The target is an SCP2 sterol-binding domain-containing protein from Actinomycetota, possibly a single domain of it.

Target sequence: MDLQYIKHYIAALPAMAQPHQEKIRGRDGTIKLAVGEAGTYMVTLRDGVVATEEGDGSADVTVRMSPQDFTKLTNGTLNVLAAAALGRIRFEGDMSLLIQLRAAFEG

Starting design: SMTFEERIEAVLAKQGITDPEYVKRVMPNLKIYIEMLELAKGGKDLDEKEQEDFLADLDEGLEIALAE

Predicted complex (target, then binder):
């Protein structure tokens, strides 16, 4: 388990999102990523700009998963549907923020 | 004439996920995933073929995940 990888990946989200700013513009809000022992992270979307910080506060949507599943998600080897059906990934709140961010990265 | 939700429950049961309390807890999670699919396709409900594709993907994904 590589907790530093996870921390660095999340810290890099603002830079990874910047080329997609126009696609993510249109819905502002806060996403909480709870990644087990790797920590909890707040991801904010505002006017197409993504910012991240470690913390645990109020969010419009929360996604919870293990560090192992997060790593699989970042490298494309996680079957998200199966993970959701097994309760390994849990979603709560307004999913439109996640859809918007995902669409921006996938094109 | 089963509903889409009933068909999802049948796939879960086929894969050994039958505990009613467990199914009750994960079904909202799956409905959120379906909502994401619908939004990604322009906000329309899944048609019959798309539902069949979802069910097949769920069945296959669970079979692989549970075998590991």
């Amino acid at each position: 388990m590589d907790l530093q990888y996870i921390k660095h990946y999340i810290a890099a989200l603002p830079a990874m999102a910047q080329p997609h700013q126009e696609k993510i513009r249109g819905r502002d809000g806060t996403i909480k990523l709870a990644v087990g022992e790797a920590g909890t992270y707040m991801v904010t979307l505002r006017d197409g700009v993504v910012a991240t910080e470690e913390g645990d506060g109020s969010a419009d949507v929360t996604v919870r998963m293990s560090p192992q599943d997060f790593t699989k998600l970042t490298n494309g080897t996680l079957n998200v549907l199966a993970a959701a059906a097994l309760g390994r990934i849990r979603f709560e709140g307004d999913m439109s923020l996640l859809i918007q961010l995902r669409a921006a990265f996938e094109g | 004439s089963m509903t889409f939700e009933e068909r999802i429950e049948a796939v879960l049961a086929k894969q050994g996920i039958t505990d009613p309390e467990y199914v009750k807890r994960v079904m909202p999670n799956l409905k959120i995933y379906i909502e994401m699919l619908e939004l990604a396709k322009g906000g329309k409900d899944l048609d019959e073929k798309e539902q069949e594709d979802f069910l097949a993907d769920l069945d296959e994904g669970l079979e692989i995940a549970l075998a590991e």

This 68-residue minibinder meets a largely helical, hydrophobic target surface. On binder helix 2, Tyr22 and Asn29 hydrogen-bond to target backbone, while Leu30, Ile32, Tyr33, Met36 and Leu39 cover a patch including the target's Val80, Leu81, Ala84, Phe91, Met95 and Ile99. Binder helix 3 sets Phe54, Leu58, Leu62 and Leu66 along the target's Leu81, Ala82, Ala85 and Leu86.

All structures and binding effects here are computed, not measured. Each trial makes substitutions in the incumbent, the best binder so far, and is compared with it.

## Trial 1

In V26K/N29G, Val26 grazes target Ala84, Ala85 and Gly87, and Asn29 hydrogen-bonds to the backbone of target Ala84, Ile89 and Phe91. The predicted outcome is a large loss of affinity. Lys26 meets target Gly87, but Gly29 makes no steady contact. Removing the amide probably releases an anchor, though the lysine may contribute.

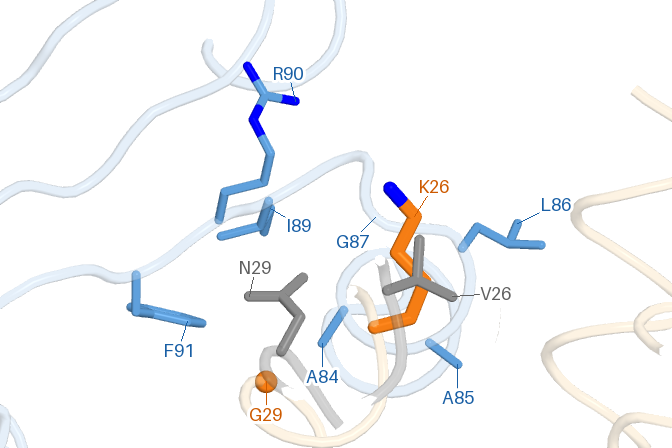
N29G and V26K near target Ala84, Gly87, Ile89 and Phe91, with old side chains gray, new ones orange and target residues blue. Each close-up shows one of several predicted models, with close polar atoms joined by dashes; some don't hold up in repeat predictions, and the text doesn't count them.

## Trial 2

I32L/Y33R/L66F replaces Ile32, against target Phe91 and Met95; Tyr33, against target Val80 and Leu81; and Leu66, against target Leu86. The modelled mutant looks like a major step backward. No reliable pose emerges. Charged arginine on a greasy patch is a plausible cause, but is not isolated.

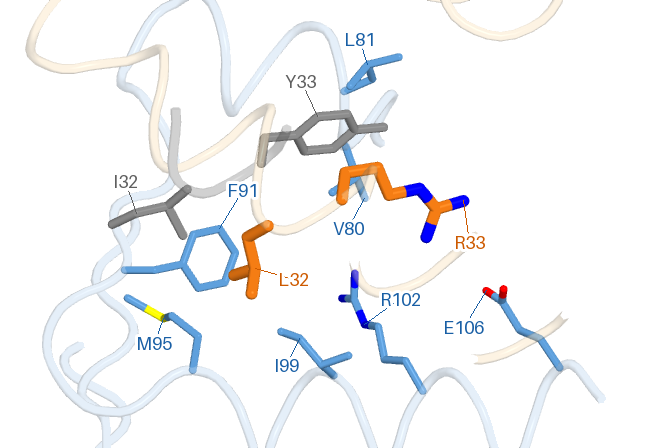
Y33R and I32L with target Val80, Leu81, Phe91 and Met95.

## Trial 3

In L37Q/F54W/D57N, Leu37 has no steady contact, Phe54 rests on target Leu81, and Asp57 skims it. Predicted binding improves, and this becomes the incumbent. Trp54 and Asn57 both lie against Leu81, and Asn57 hydrogen-bonds to target Asn79; Gln37 stays clear. A neutral amide may suit this hydrophobic edge better than a carboxylate, though credit cannot be divided.

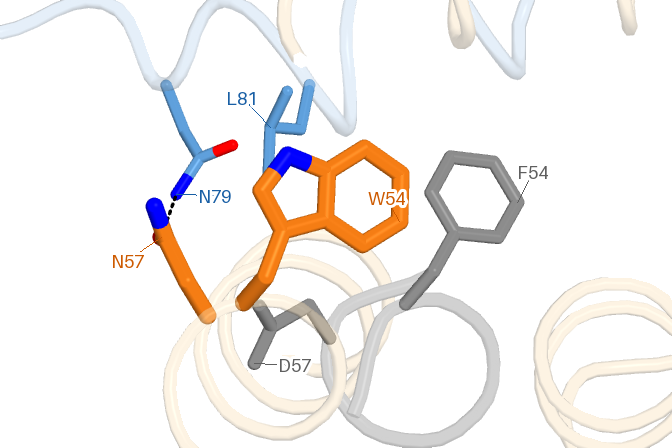
D57N and F54W beside target Asn79 and Leu81.

## Trial 4

M2L/I32Q changes Met2, a loop residue off the interface, and Ile32, against target Phe91 and Met95. Computed binding rises, and both substitutions are carried forward. Leu2 stays away, while Gln32 keeps the packing and hydrogen-bonds to the backbone of target Gly93. Binder Asn29 also regains backbone bonds lost in trial 3. Glutamine likely fits because its stem covers hydrophobic surface while its tip reaches a polar partner.

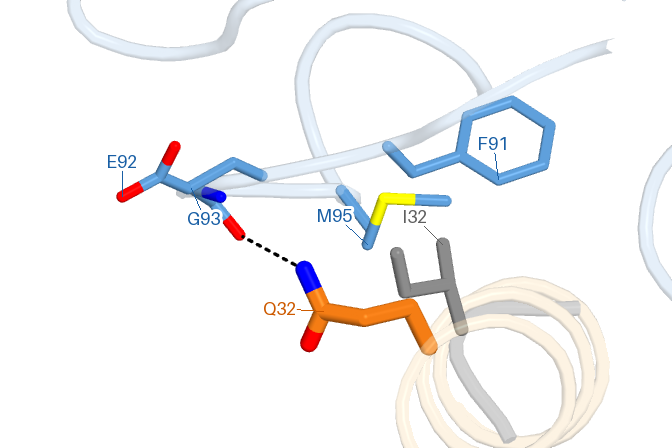
I32Q near target Phe91, Gly93 and Met95, with the old binder laid onto the new pose.

## Trial 5

Y22E/Q32I/W54F removes Tyr22, bonded to the backbone of target Ala85 and Leu86; Gln32, bonded to target Gly93; and Trp54, on target Leu81. The binder is predicted to be severely impaired. Glu22 disengages, Ile32 holds only target Met95, and Phe54 retains Leu81. The missing backbone bonds are a likely cause.

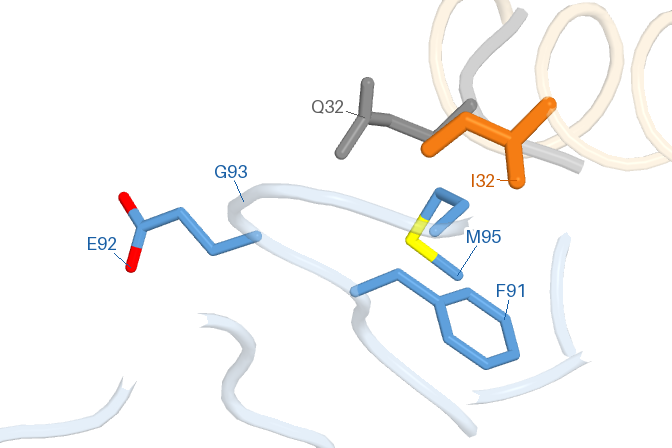
Q32I beside target Phe91, Gly93 and Met95.

## Trial 6

Q32T/M36L/N57D alters Gln32; Met36, which touches target Met95, Ile99 and Arg102; and Asn57, the partner of target Asn79. Predicted affinity falls steeply. Leu36 keeps hydrophobic contact, but Thr32 loses the bond to target Gly93 and Asp57 the bond to Asn79. Threonine is probably too short to stand in for glutamine.

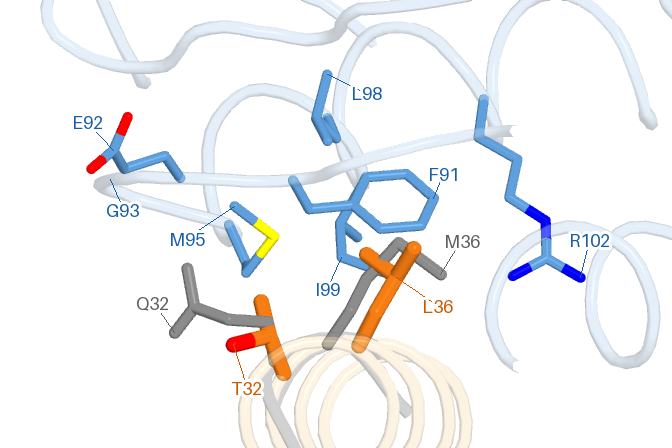
M36L and Q32T with target Phe91, Gly93, Met95 and Ile99.

## Trial 7

In E35K/E48K/W54F, Glu35 brushes target Met95, Glu48 has no steady contact, and Trp54 covers target Leu81. In the model, the mutant looks about even with the incumbent. Neither lysine engages, and Phe54 still covers Leu81, suggesting either ring serves. Binder Asn57 loses its contacts without evident net cost.

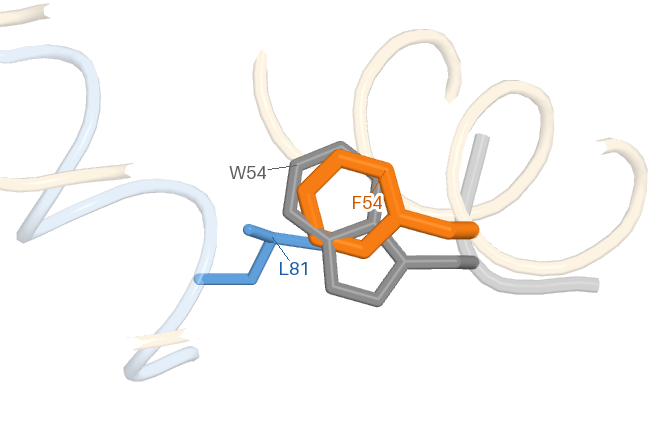
W54F against target Leu81.

## Trial 8

L30H/L58A changes Leu30, against target Ala84 and Ala85, and Leu58, against target Leu81. Predicted binding suffers badly, and the complex cannot be placed reliably. A polar ring and a shortened side chain could each undermine this hydrophobic seam.

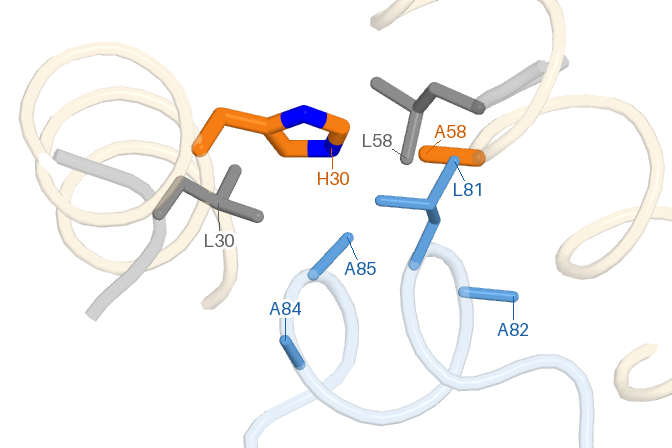
L30H and L58A near target Leu81, Ala82, Ala84 and Ala85.

## Trial 9

Y22E/Q32I/N57D replaces the residues bonded to target Ala85 and Leu86, Gly93, and Asn79, respectively. Computed binding drops sharply. Asp57 still bonds to Asn79, but Glu22 disengages and Ile32 offers only packing, on target Met95 and Ile99. Binder Asn29 also loses bonds, again implicating backbone recognition.

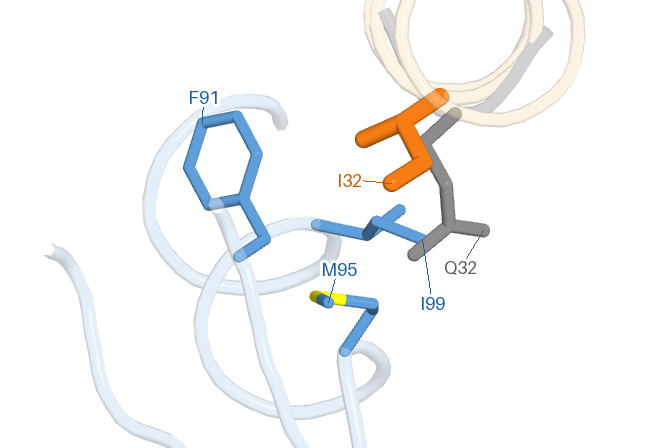
Q32I with target Phe91, Met95 and Ile99, with the old binder laid onto the new pose.

## Trial 10

Y22E/Q32T/W54F exchanges Tyr22 at target Leu86, Gln32 at target Gly93, and Trp54 at target Leu81. The binder is predicted to be impaired. Glu22 lets go, Thr32 only grazes target Met95, and Phe54 stays in place. Lost backbone bonds probably matter again, but the contacts do not explain why this loss is smaller than in trial 5.

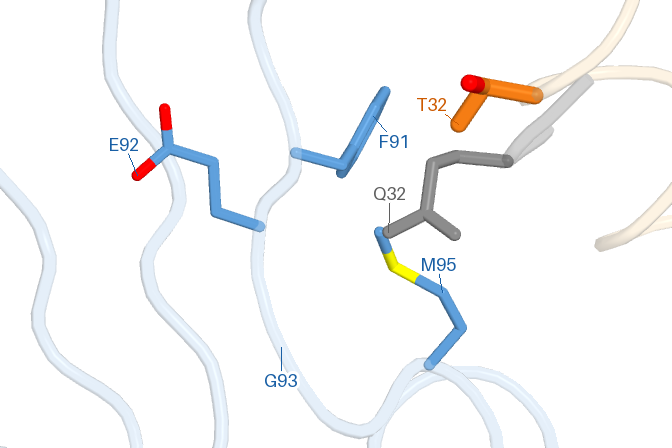
Q32T near target Phe91, Gly93 and Met95.

## Trial 11

D47T/E52D changes loop residue Asp47 and helix 3 residue Glu52, neither in steady contact with the target. Predicted affinity is essentially unchanged. The replacements also stay clear, which likely explains the tolerance.

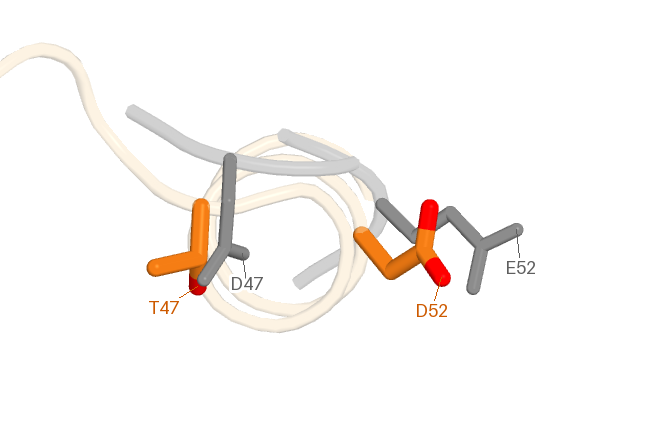
D47T and E52D, with no target residue close enough to draw.

## Trial 12

Q32I/W54F/N57D replaces Gln32, bonded to target Gly93, and Trp54 and Asn57, which share target Leu81. The modelled mutant looks like a large step backward. All the new residues keep their packing, but the bonds to target Gly93 and Asn79 vanish. With Tyr22 retained, suspicion shifts toward position 32.

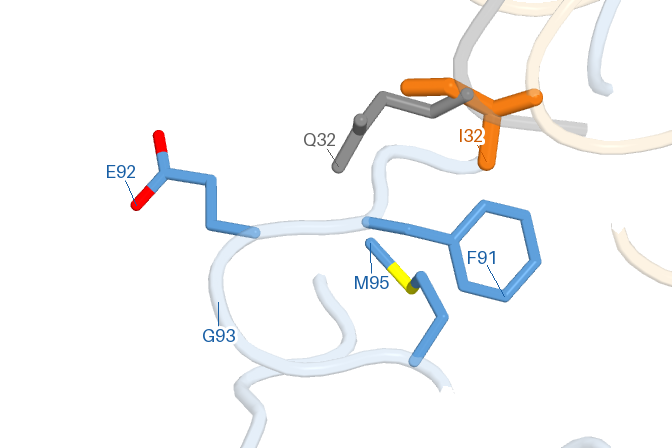
Q32I with target Phe91, Glu92, Gly93 and Met95.

## Trial 13

In M36L/D47T/W54F, Met36 touches target Met95, Ile99 and Arg102, Asp47 is off the interface, and Trp54 meets target Leu81. Predicted binding is largely unaffected. Leu36 keeps Met95 and Ile99, Phe54 keeps Leu81, and Thr47 stays clear. Conservative hydrophobic swaps seem acceptable here, so M36L is unlikely to explain trial 6.

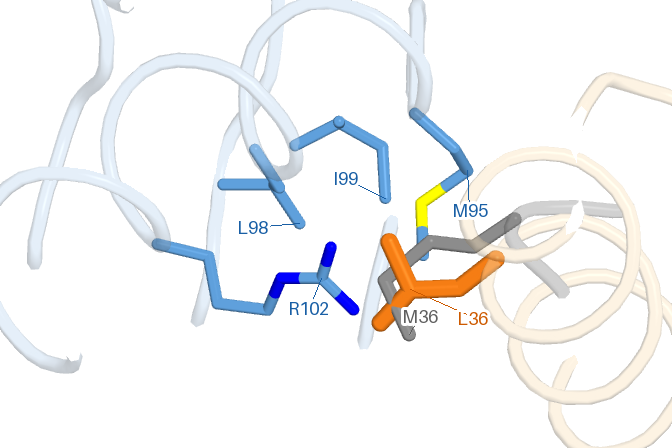
M36L beside target Met95, Leu98, Ile99 and Arg102.

## Trial 14

Y33W/G61R/A65S changes Tyr33, seated on target Val80, Leu81 and Phe91; Gly61, just reaching target Asn79 and Ala82; and Ala65, just reaching target Leu86 and Arg88. Computed binding plunges, and no dependable pose is found. Every replacement is larger, so crowding is plausible.

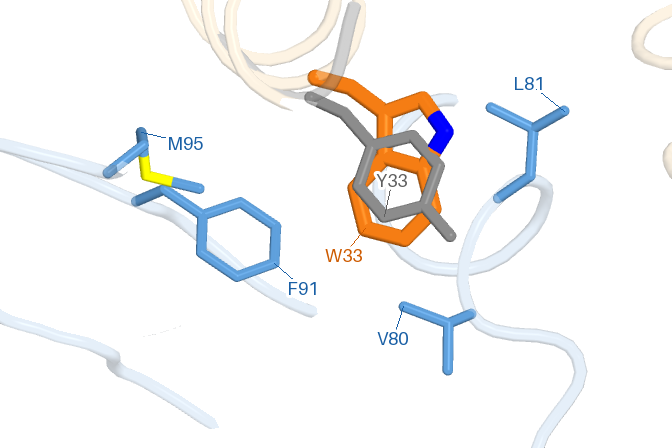
Y33W with target Val80, Leu81, Phe91 and Met95.

## Trial 15

Q32I/W54F replaces Gln32, at target Phe91, Gly93 and Met95, and Trp54, at target Leu81. The binder is predicted to be greatly impaired. Packing persists at both positions, but the Gly93 bond disappears, as do bonds from binder Asn29 to target Ala84 and Phe91. Since W54F is tolerated in trials 7 and 13, losing glutamine is the likely cause.

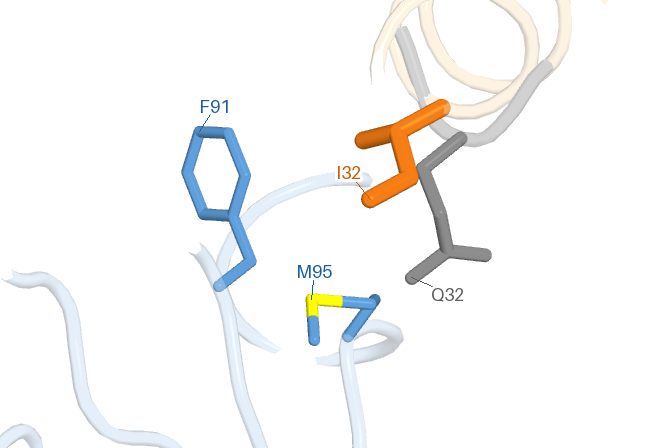
Q32I near target Phe91 and Met95, with the old binder laid onto the new pose.

## Trial 16

I8N/P28A/D45P changes Ile8 in helix 1, Pro28 in helix 2 and loop residue Asp45, none in steady target contact. The predicted outcome is a gain of affinity, and the substitutions are kept. The new residues remain off the interface, yet Gln32 gains a backbone bond to target Phe91, Asn29 shifts from target Ala84 to Ala85, and Tyr22 loses its bonds. Removing a helical proline may reseat helix 2, but the contacts do not establish the cause.

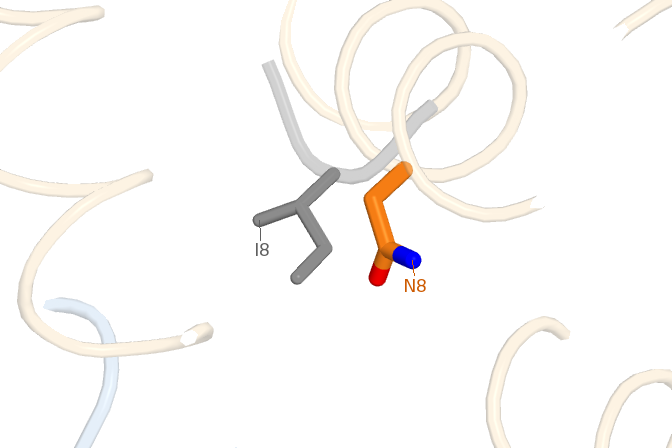
I8N, with no target residue close enough to draw.

## The final design

The best design carries M2L/I8N/P28A/I32Q/L37Q/D45P/F54W/D57N. It is predicted to bind far better than the start, with a confidently modelled interface.

Final sequence: SLTFEERNEAVLAKQGITDPEYVKRVMANLKQYIEMQELAKGGKPLDEKEQEDWLANLDEGLEIALAE

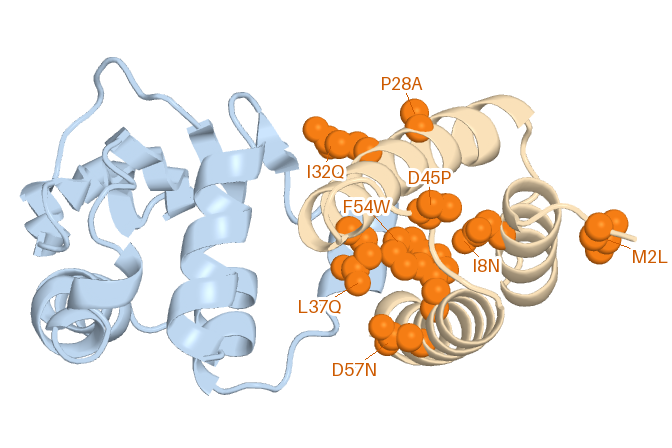
The whole final complex, with the target pale blue, the binder pale orange and side chains that differ from the start as orange spheres.

## What the target wants

The predictions favor hydrophobic coverage edged by amides that reach target backbone. The best-supported choice is Gln32, which ends up bonded to target Phe91: every trial exchanging it for isoleucine or threonine fares worse. Asn29 appears to play a similar role at target Ala85.

For packing, the models favor Tyr33 over target Val80, Leu81, Ala84 and Phe91, and methionine or leucine at binder position 36, beside Leu39, over target Met95. Target Leu81 takes tryptophan or phenylalanine at position 54, alongside Leu58. Binder Leu30, Leu62 and Leu66 cover target Ala85, Ala82 and Leu86. At the rim, Asn57 bonds to target Asn79 and Glu68 forms salt bridges with target Lys72 and Arg88, though neither, nor Tyr22, is shown to be essential.

The predictions disfavor, always within combined substitutions, glycine at binder position 29, histidine at 30, arginine or tryptophan at 33, alanine at 58 and added bulk at 61 and 65. Positions 47, 48 and 52, away from the interface, appear tolerant.